# Designing a minibinder against a phage tail assembly protein

The target is a phage tail assembly protein from Hyphomicrobiales.

Target sequence: MSDDEDKKQPDMRAEAKITLDFPIEVEGQKYSSLTMRRPKTKDSKKAAKFKGHDADRGVLLLADLCGVAPNVIDELDEYDAKKLGDQLDAFRGGQSS

Starting binder sequence: MTVEDLEEIVEDHGDLATGMWLIIKYAKEFIKEGKLTKEVIKIIRKALRKLDKNFNSFSEFESNLLNSPSLQKDIEFLKKKVKEN

Folding the sequences together gives this model.
Amino acid sequence: MSDDEDKKQPDMRAEAKITLDFPIEVEGQKYSSLTMRRPKTKDSKKAAKFKGHDADRGVLLLADLCGVAPNVIDELDEYDAKKLGDQLDAFRGGQSS
Amino acid sequence: MTVEDLEEIVEDHGDLATGMWLIIKYAKEFIKEGKLTKEVIKIIRKALRKLDKNFNSFSEFESNLLNSPSLQKDIEFLKKKVKEN
């Protein structure tokens, strides 16, 4: 009864701000938060079709949704990178993974 | 990564600022690996043409991403390599 409501409450916002617990600096620019827009199906399909390095496939999607250079995503602490993944899941309604 | 993979990335992701950023990175890798063939040069030229063509369509944020000093240095390097061939 309550298991899906507790874990999979959808985020209905057009975008979400993710505060970094471990701020980073990339090319002289400091990042203490990132703002992720809601993905559309075409965003996920394009990332899944990406023929570059496998590691860059996820980076491409997150960079596009957050509007940052891919190397910003590369420099994130893994704890904060997980926050981005969790936010993506929240936009998708908490479907699997 | 194959030359065909790079070509597909240029076609499918070259209209996105983040896609172009990765394309520039991969193109540099091809050159560092000594794979500067006529085919690779054509693909790089196509990517640079897409970058120029799409510049007016990029948002201010996307343009700022692509105007970073390190990426612009890499773009200039690639332009030079294309011009030499």
């Amino acid at each position: 009864m309550s298991d899906d409501e507790d874990k999979k409450q959808p985020d209905m916002r057009a975008e979400a701000k993710i505060t970094l617990d471990f701020p980073i600096e990339v090319e002289g620019q400091k990042y203490s938060s990132l703002t992720m827009r809601r993905p559309k199906t075409k965003d996920s399909k394009k990332a899944a079709k990406f023929k570059g390095h496998d590691a860059d496939r996820g980076v491409l999607l997150l960079a596009d949704l957050c509007g940052v250079a891919p190397n910003v995503i590369d420099e994130l602490d893994e704890y904060d990178a997980k926050k981005l993944g969790d936010q993506l899941d929240a936009f998708r309604g908490g479907q699997s993974s | 990564m194959t030359v065909e993979d790079l070509e597909e990335i240029v076609e499918d992701h070259g209209d996105l600022a983040t896609g172009m950023w990765l394309i520039i990175k991969y193109a540099k890798e091809f050159i560092k690996e000594g794979k500067l063939t006529k085919e690779v040069i054509k693909i790089i030229r196509k990517a640079l043409r897409k970058l120029d063509k799409n510049f007016n369509s990029f948002s201010e944020f996307e343009s700022n991403l692509l105007n970073s000093p390190s990426l612009q240095k890499d773009i200039e390097f690639l332009k030079k390599k294309v011009k030499e061939n």

All structures and outcomes here are computed predictions of the interface and its quality, and none has been tested by experiment.

## 1. Glu29Tyr

Binder Glu29, in helix 2, has no lasting contact with the target. Is Glu29Tyr predicted to improve on the parent sequence (the best design so far, here the starting one)?

No, it is a large step backward, and the candidate cannot be placed reliably on the target. Since glutamate has no steady contact to lose, the contacts do not explain this.

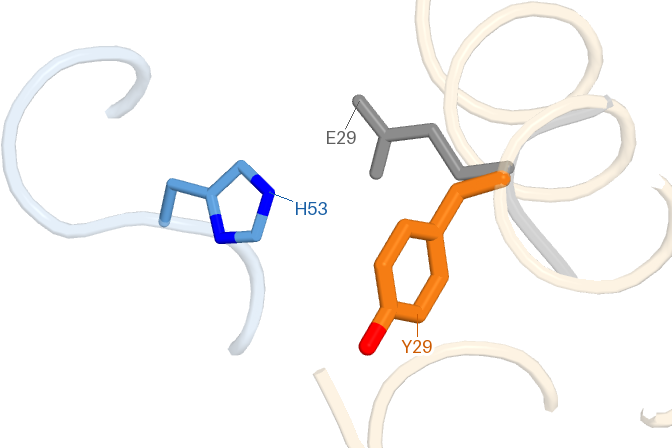
Glu29Tyr is overlaid on the parent's pose near target His53, with the old side chain gray, the new one orange and target residues blue. Each close-up shows one of several predicted models, with close polar atoms joined by dashes; the text counts only contacts that most of the models share.

## 2. Phe61Asn

Binder Phe61, in helix 4, rests against target Gly67. Does Phe61Asn bring stronger predicted binding?

Yes, much stronger, and this candidate becomes the parent sequence. Asn61 only grazes Gly67. Elsewhere, binder Asp15 gains a salt bridge with target Lys46, and binder Asp12 and His13 settle against target Lys49, while binder Met1 leaves target Gly52. Removing the bulky ring may let the binder seat better overall.

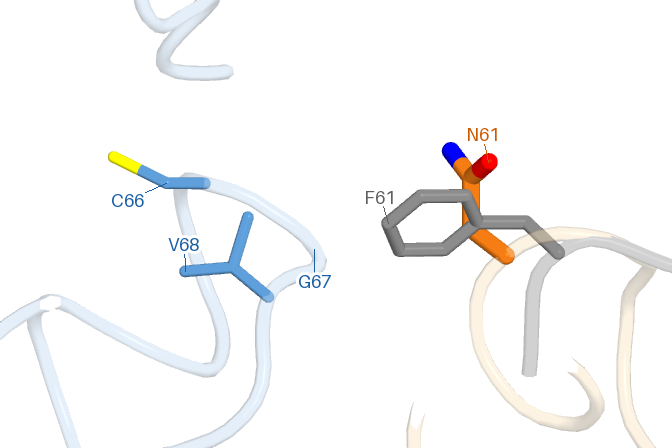
Phe61Asn is shown beside target Cys66, Gly67 and Val68.

## 3. Leu16Val

Binder Leu16, in a loop, lies against target Lys46 and Asp64. Does Leu16Val do anything to predicted binding?

Yes, it weakens it, so leucine stays. Valine scarcely reaches either residue, and binder His13 loses contact with target Lys49. The shorter side chain probably leaves a gap that leucine fills.

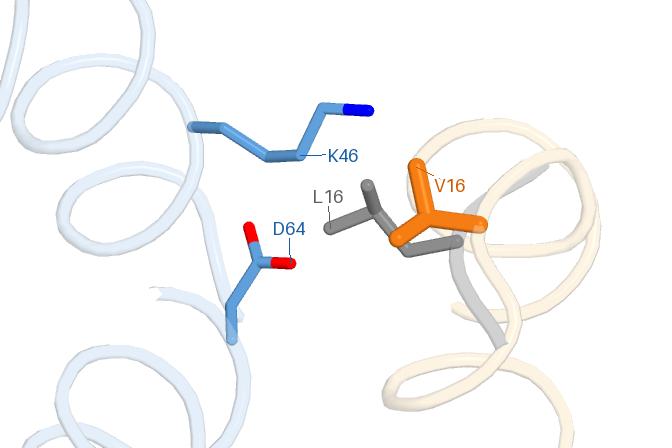
Leu16Val is shown with target Lys46 and Asp64.

## 4. His13Glu

Binder His13, in helix 1, hydrogen-bonds to the backbone of target Lys46 and nestles among Lys46, Lys49, Phe50 and Leu60. Is His13Glu harmful or helpful?

Very harmful, the prediction suggests, and histidine is kept. No dependable bound arrangement emerges. Despite the nearby lysines, a carboxylate probably fits poorly: it cannot donate a hydrogen bond to a backbone carbonyl and is costly to bury beside nonpolar residues.

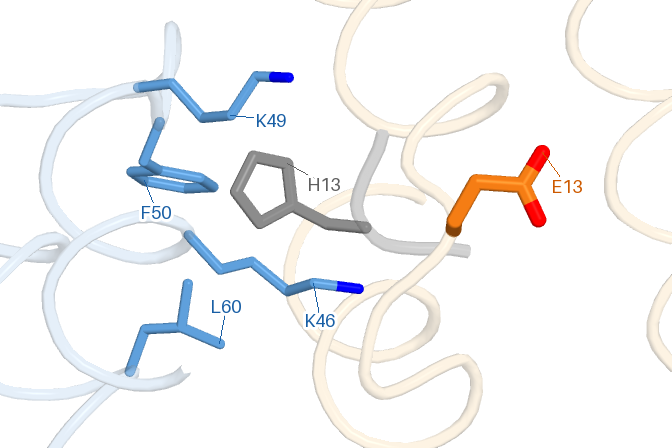
His13Glu is overlaid on the parent's pose among target Lys46, Lys49, Phe50 and Leu60.

## 5. Thr18Met

Binder Thr18, in helix 2, sits against target Ala63, Asp64 and Pro70. How does Thr18Met affect recognition of the target?

Predicted recognition suffers badly, and the mutation is dropped. The binder shifts, with Met18 meeting target Lys46, Phe50, Leu60 and Asp64. Binder Glu8 and Asp12 gain salt bridges to target Lys51, but helix 1 loses packing contacts with target Lys49, Phe50 and Lys51. Methionine seems too long for threonine's place.

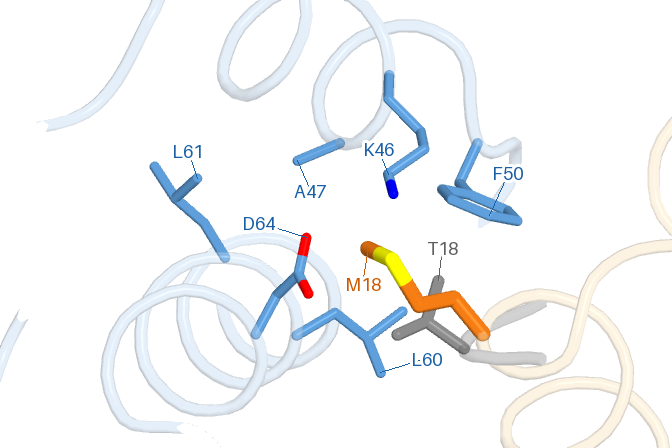
Thr18Met is shown near target Lys46, Phe50, Leu60 and Asp64, with the parent overlaid on the new pose.

## 6. Thr18Arg

Thr18Arg puts a positive charge where the binder's threonine meets target Ala63, Asp64 and Pro70. Is this candidate a predicted improvement on the parent sequence?

No, it falls far behind and is set aside. Its position on the target is uncertain. Arginine could in principle pair with Asp64, but its length probably cannot be accommodated here.

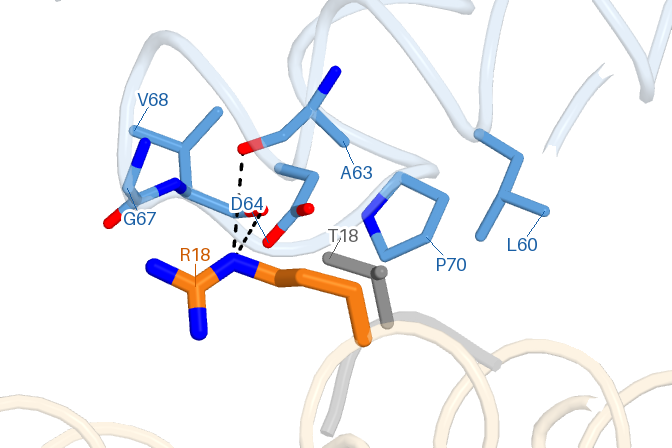
Thr18Arg is shown with target residues including Ala63, Asp64 and Pro70.

## 7. Trp21Met

Binder Trp21, in helix 2, covers target Ala69, Pro70 and Asn71. Does Trp21Met produce stronger binding in the model?

No, predicted binding weakens, so tryptophan remains. Methionine keeps Ala69 and Pro70 but misses Asn71. Binder His13 also loses its hydrogen bond to target Lys46, and gains such as a salt bridge from binder Lys25 to target Asp56 do not compensate. A flexible chain probably covers this patch less well than a flat ring.

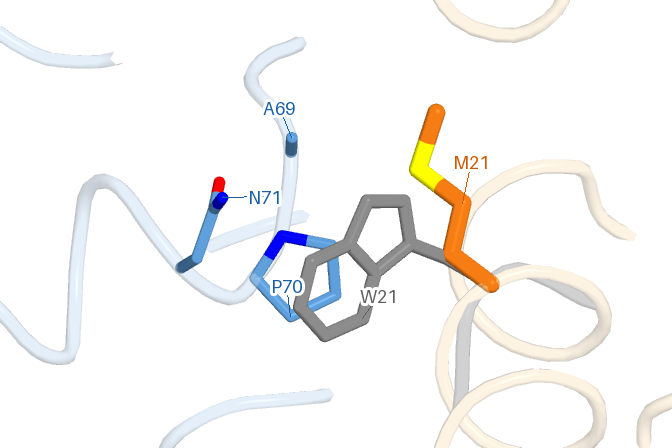
Trp21Met is shown against target Ala69, Pro70 and Asn71.

## 8. Ser70Asn

Binder Ser70, in helix 5, hydrogen-bonds to target Glu27 through its backbone and side chain. Does Ser70Asn affect predicted binding at all?

Not really, and the parent sequence stands. Asn70 touches Glu27 and hydrogen-bonds to it, although the backbone bond goes, as does binder Pro69's contact with that residue. Asparagine appears to be an adequate polar substitute.

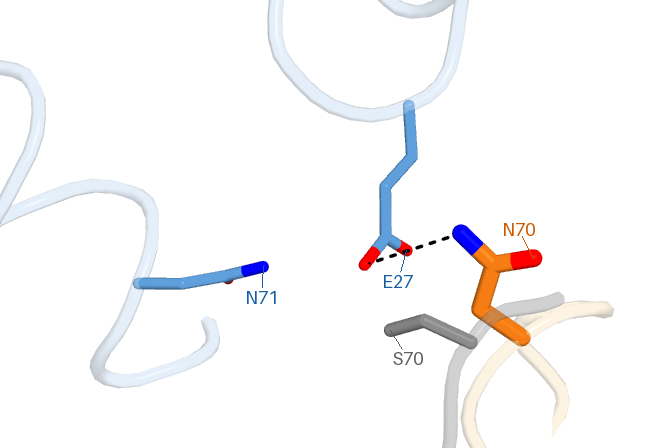
Ser70Asn is shown near target Glu27 and Asn71.

## 9. Thr18Glu

Thr18Glu brings a negative charge to the binder position facing target Ala63, Asp64 and Pro70. Does it help or harm?

It is predicted to do great harm, and threonine stays. The binder moves, and Glu18 forms a salt bridge with target Lys46 while touching Phe50 and Leu60. Binder His13 trades its hydrogen bond to the target backbone at Lys46 for one at Lys51. Repulsion from Asp64 may contribute, but neutral, positive and negative replacements all fare badly, which points to their shared extra length.

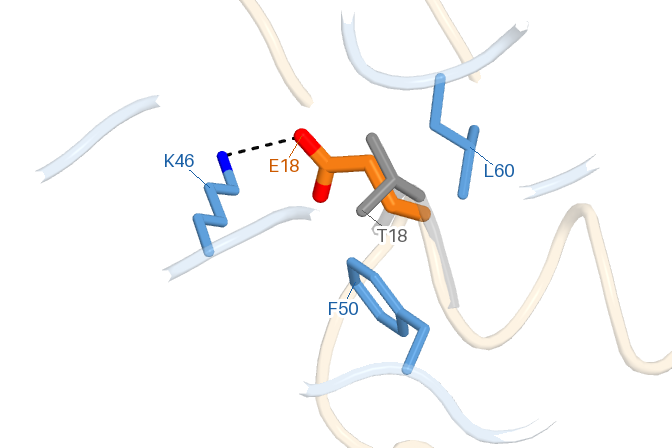
Thr18Glu is shown with target Lys46, Phe50 and Leu60, with the parent overlaid on the new pose.

## 10. Leu22Trp

Binder Leu22, in helix 2, fits among target Phe50, Asp56, Leu60 and Pro70. What does Leu22Trp do to recognition of the target?

Modelled recognition declines sharply, so leucine is retained. Trp22 still contacts Phe50, Asp56 and Pro70, but both it and binder His13 lose target Leu60. The large ring may prop the surfaces apart.

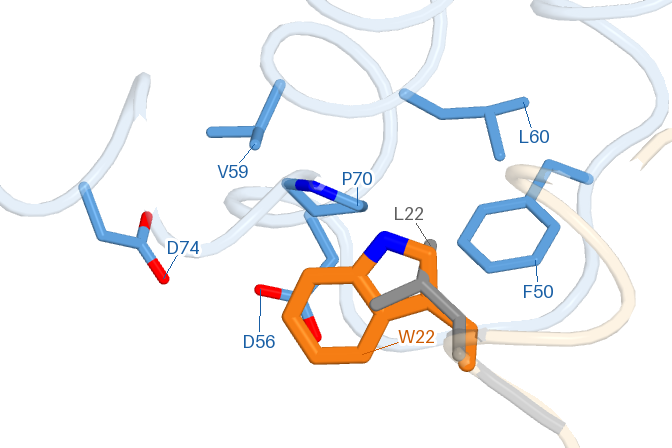
Leu22Trp is shown among target residues including Phe50, Asp56, Leu60 and Pro70.

## 11. Gly19Leu

Binder Gly19, in helix 2, just brushes target Leu60. Is Gly19Leu expected to improve on the parent sequence?

No, it is a major setback and is discarded. The model finds no convincing placement for the binder. A light contact need not mean spare room, and glycine probably lets the helix approach more closely than a side chain would allow.

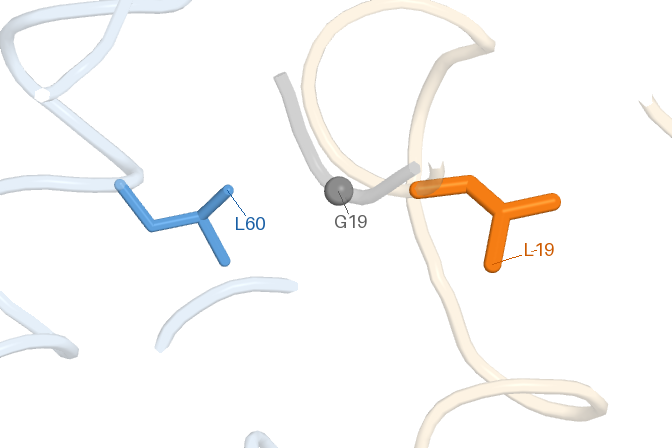
Gly19Leu is overlaid on the parent's pose beside target Leu60.

## 12. Ser70Tyr

Ser70Tyr replaces the binder serine that hydrogen-bonds to target Glu27 with an aromatic residue. Does stronger predicted binding result?

No, it roughly matches the parent sequence, which is kept. Tyr70 leans on Glu27 without the hydrogen bonds, and binder Pro69 again loses its contact there. Tolerance of both asparagine and tyrosine suggests that little depends on serine's particular bonds.

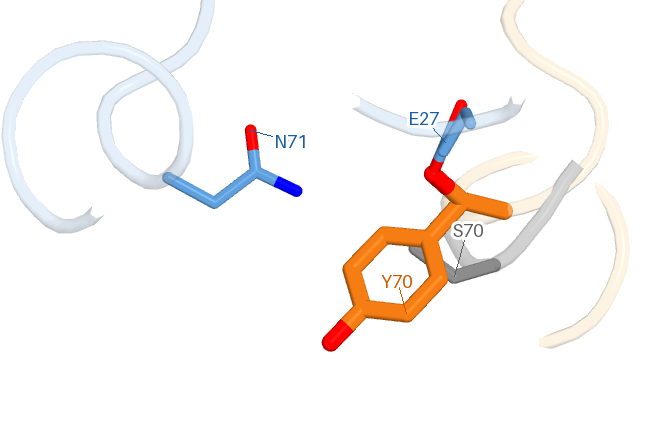
Ser70Tyr is shown near target Glu27 and Asn71.

## 13. Leu22Val

Leu22Val shortens the binder side chain lying among target Phe50, Asp56, Leu60 and Pro70. Does it make any difference to predicted binding?

Yes, it weakens it, and leucine again stays. Val22 reaches only Phe50 and Pro70, while binder His13 loses its hydrogen bond to target Lys46. With tryptophan apparently too large and valine too small, this site seems to select for shape as well as nonpolar character.

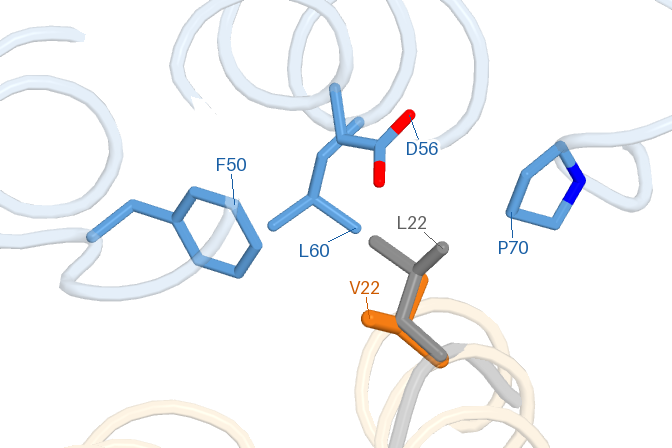
Leu22Val is shown with target Phe50, Asp56, Leu60 and Pro70.

## 14. Trp21Phe

Trp21Phe puts a smaller ring where the binder's tryptophan covers target Ala69, Pro70 and Asn71. Is it harmful or helpful?

Neither, according to the prediction, so the parent sequence is unchanged. Phe21 keeps the same partners, including the Asn71 that methionine misses. An aromatic face seems to matter more here than tryptophan's full size.

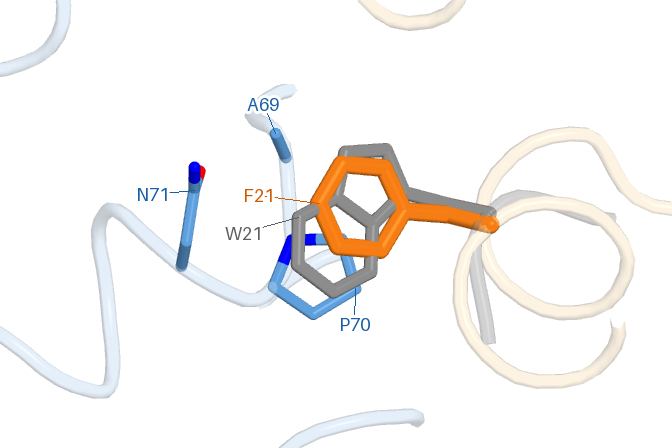
Trp21Phe is shown against target Ala69, Pro70 and Asn71.

## 15. Gly19Gln

Gly19Gln adds a flexible polar side chain where the binder skims target Leu60. How does recognition of the target respond?

Predicted recognition deteriorates greatly, and glycine is kept. As with leucine, no trustworthy complex emerges. Similar results from polar and nonpolar replacements suggest a lack of space.

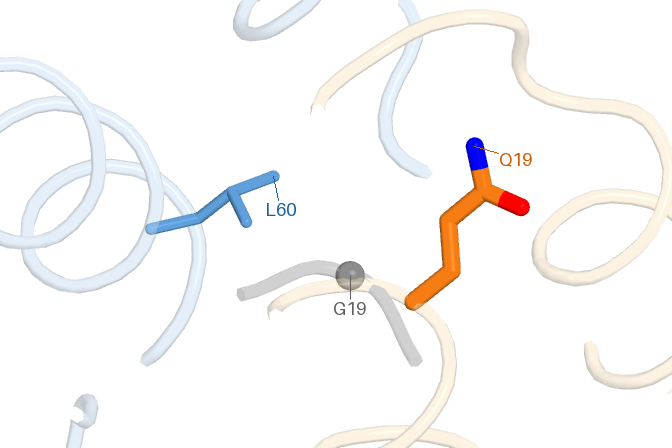
Gly19Gln is overlaid on the parent's pose beside target Leu60.

## 16. Tyr26Glu

Binder Tyr26, in helix 2, lies against target Phe50, Gly52 and His53, and hydrogen-bonds to Asp56 and the His53 backbone. Is Tyr26Glu a predicted improvement?

No, it is far worse, so tyrosine remains. The bound arrangement becomes uncertain. Glutamate removes both the ring and the hydroxyl, and its charge probably repels target Asp56.

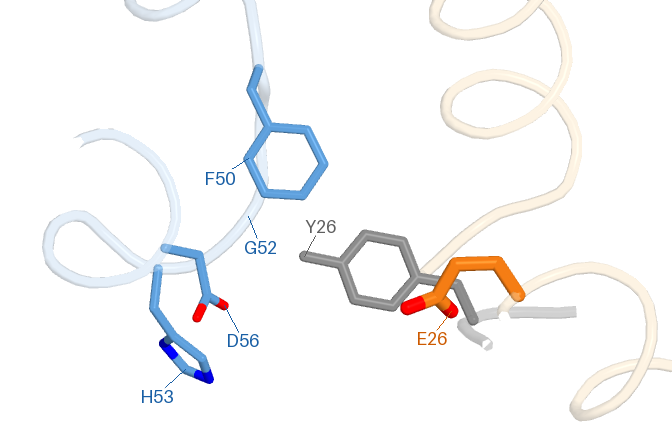
Tyr26Glu is shown with target Phe50, Gly52, His53 and Asp56.

## 17. Leu65Tyr

Binder Leu65, in helix 4, contacts target Val68 and Ala69. Does Leu65Tyr lead to stronger predicted binding?

Yes, and this candidate becomes the parent sequence. Tyr65 keeps the same partners. Elsewhere, binder His13 loses target Leu60, binder Pro69 and Ser70 loosen their hold on target Glu27, and binder Glu62 approaches the like-charged target Asp64. The ring may cover Val68 and Ala69 more fully, but the contacts alone do not explain the gain.

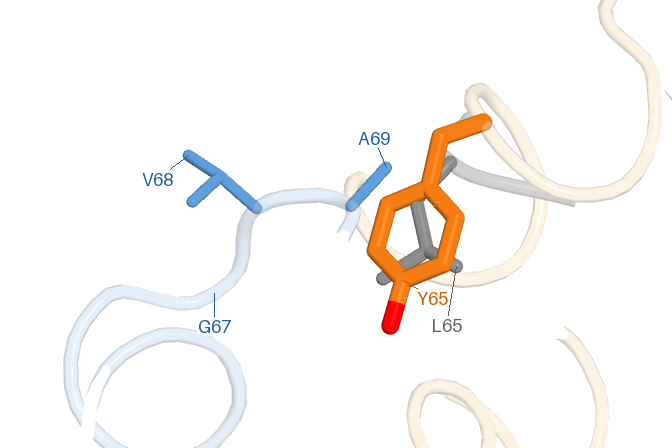
Leu65Tyr is shown beside target Gly67, Val68 and Ala69.

## The best design

The best design carries Phe61Asn and Leu65Tyr, and its confidently predicted interface ranks far above that of the starting binder.

Final binder sequence: MTVEDLEEIVEDHGDLATGMWLIIKYAKEFIKEGKLTKEVIKIIRKALRKLDKNFNSFSENESNYLNSPSLQKDIEFLKKKVKEN

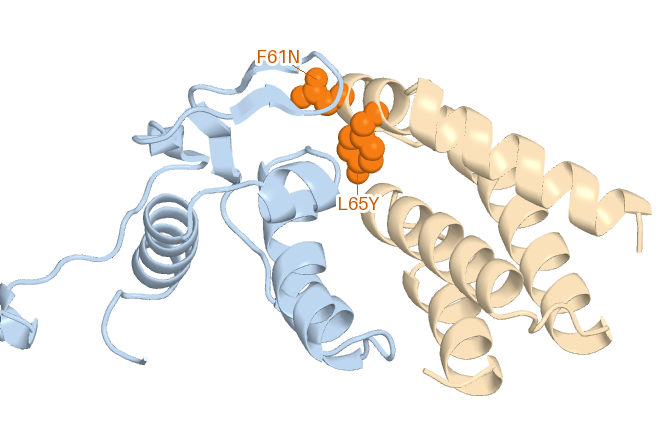
The whole final complex is shown with the target pale blue, the binder pale orange and the side chains that differ from the start as orange spheres.

## What this target wants from a binder

The predictions favor a close fit of binder helices 1 and 2 around target Phe50, Leu60 and Pro70. On the binder, His13 and Tyr26 supply rings that also form hydrogen bonds, position 21 suits an aromatic residue, and position 22 suits leucine over valine or tryptophan. Positions 18 and 19 do best with compact threonine and glycine. In the neighboring binder loop, leucine is preferred to valine at 16, and Asp15 pairs with target Lys46.

Facing target residues 67 to 69, the predictions favor asparagine over phenylalanine at binder position 61 and tyrosine over leucine at 65. Binder position 70 accepts serine, asparagine or tyrosine about equally.

The binder changes that the predictions most strongly disfavor are longer side chains at 18 or 19, tryptophan at 22, glutamate at 13 or 26 and, for unclear reasons, tyrosine at 29. In these models, new salt bridges do not make up for disturbing the central fit.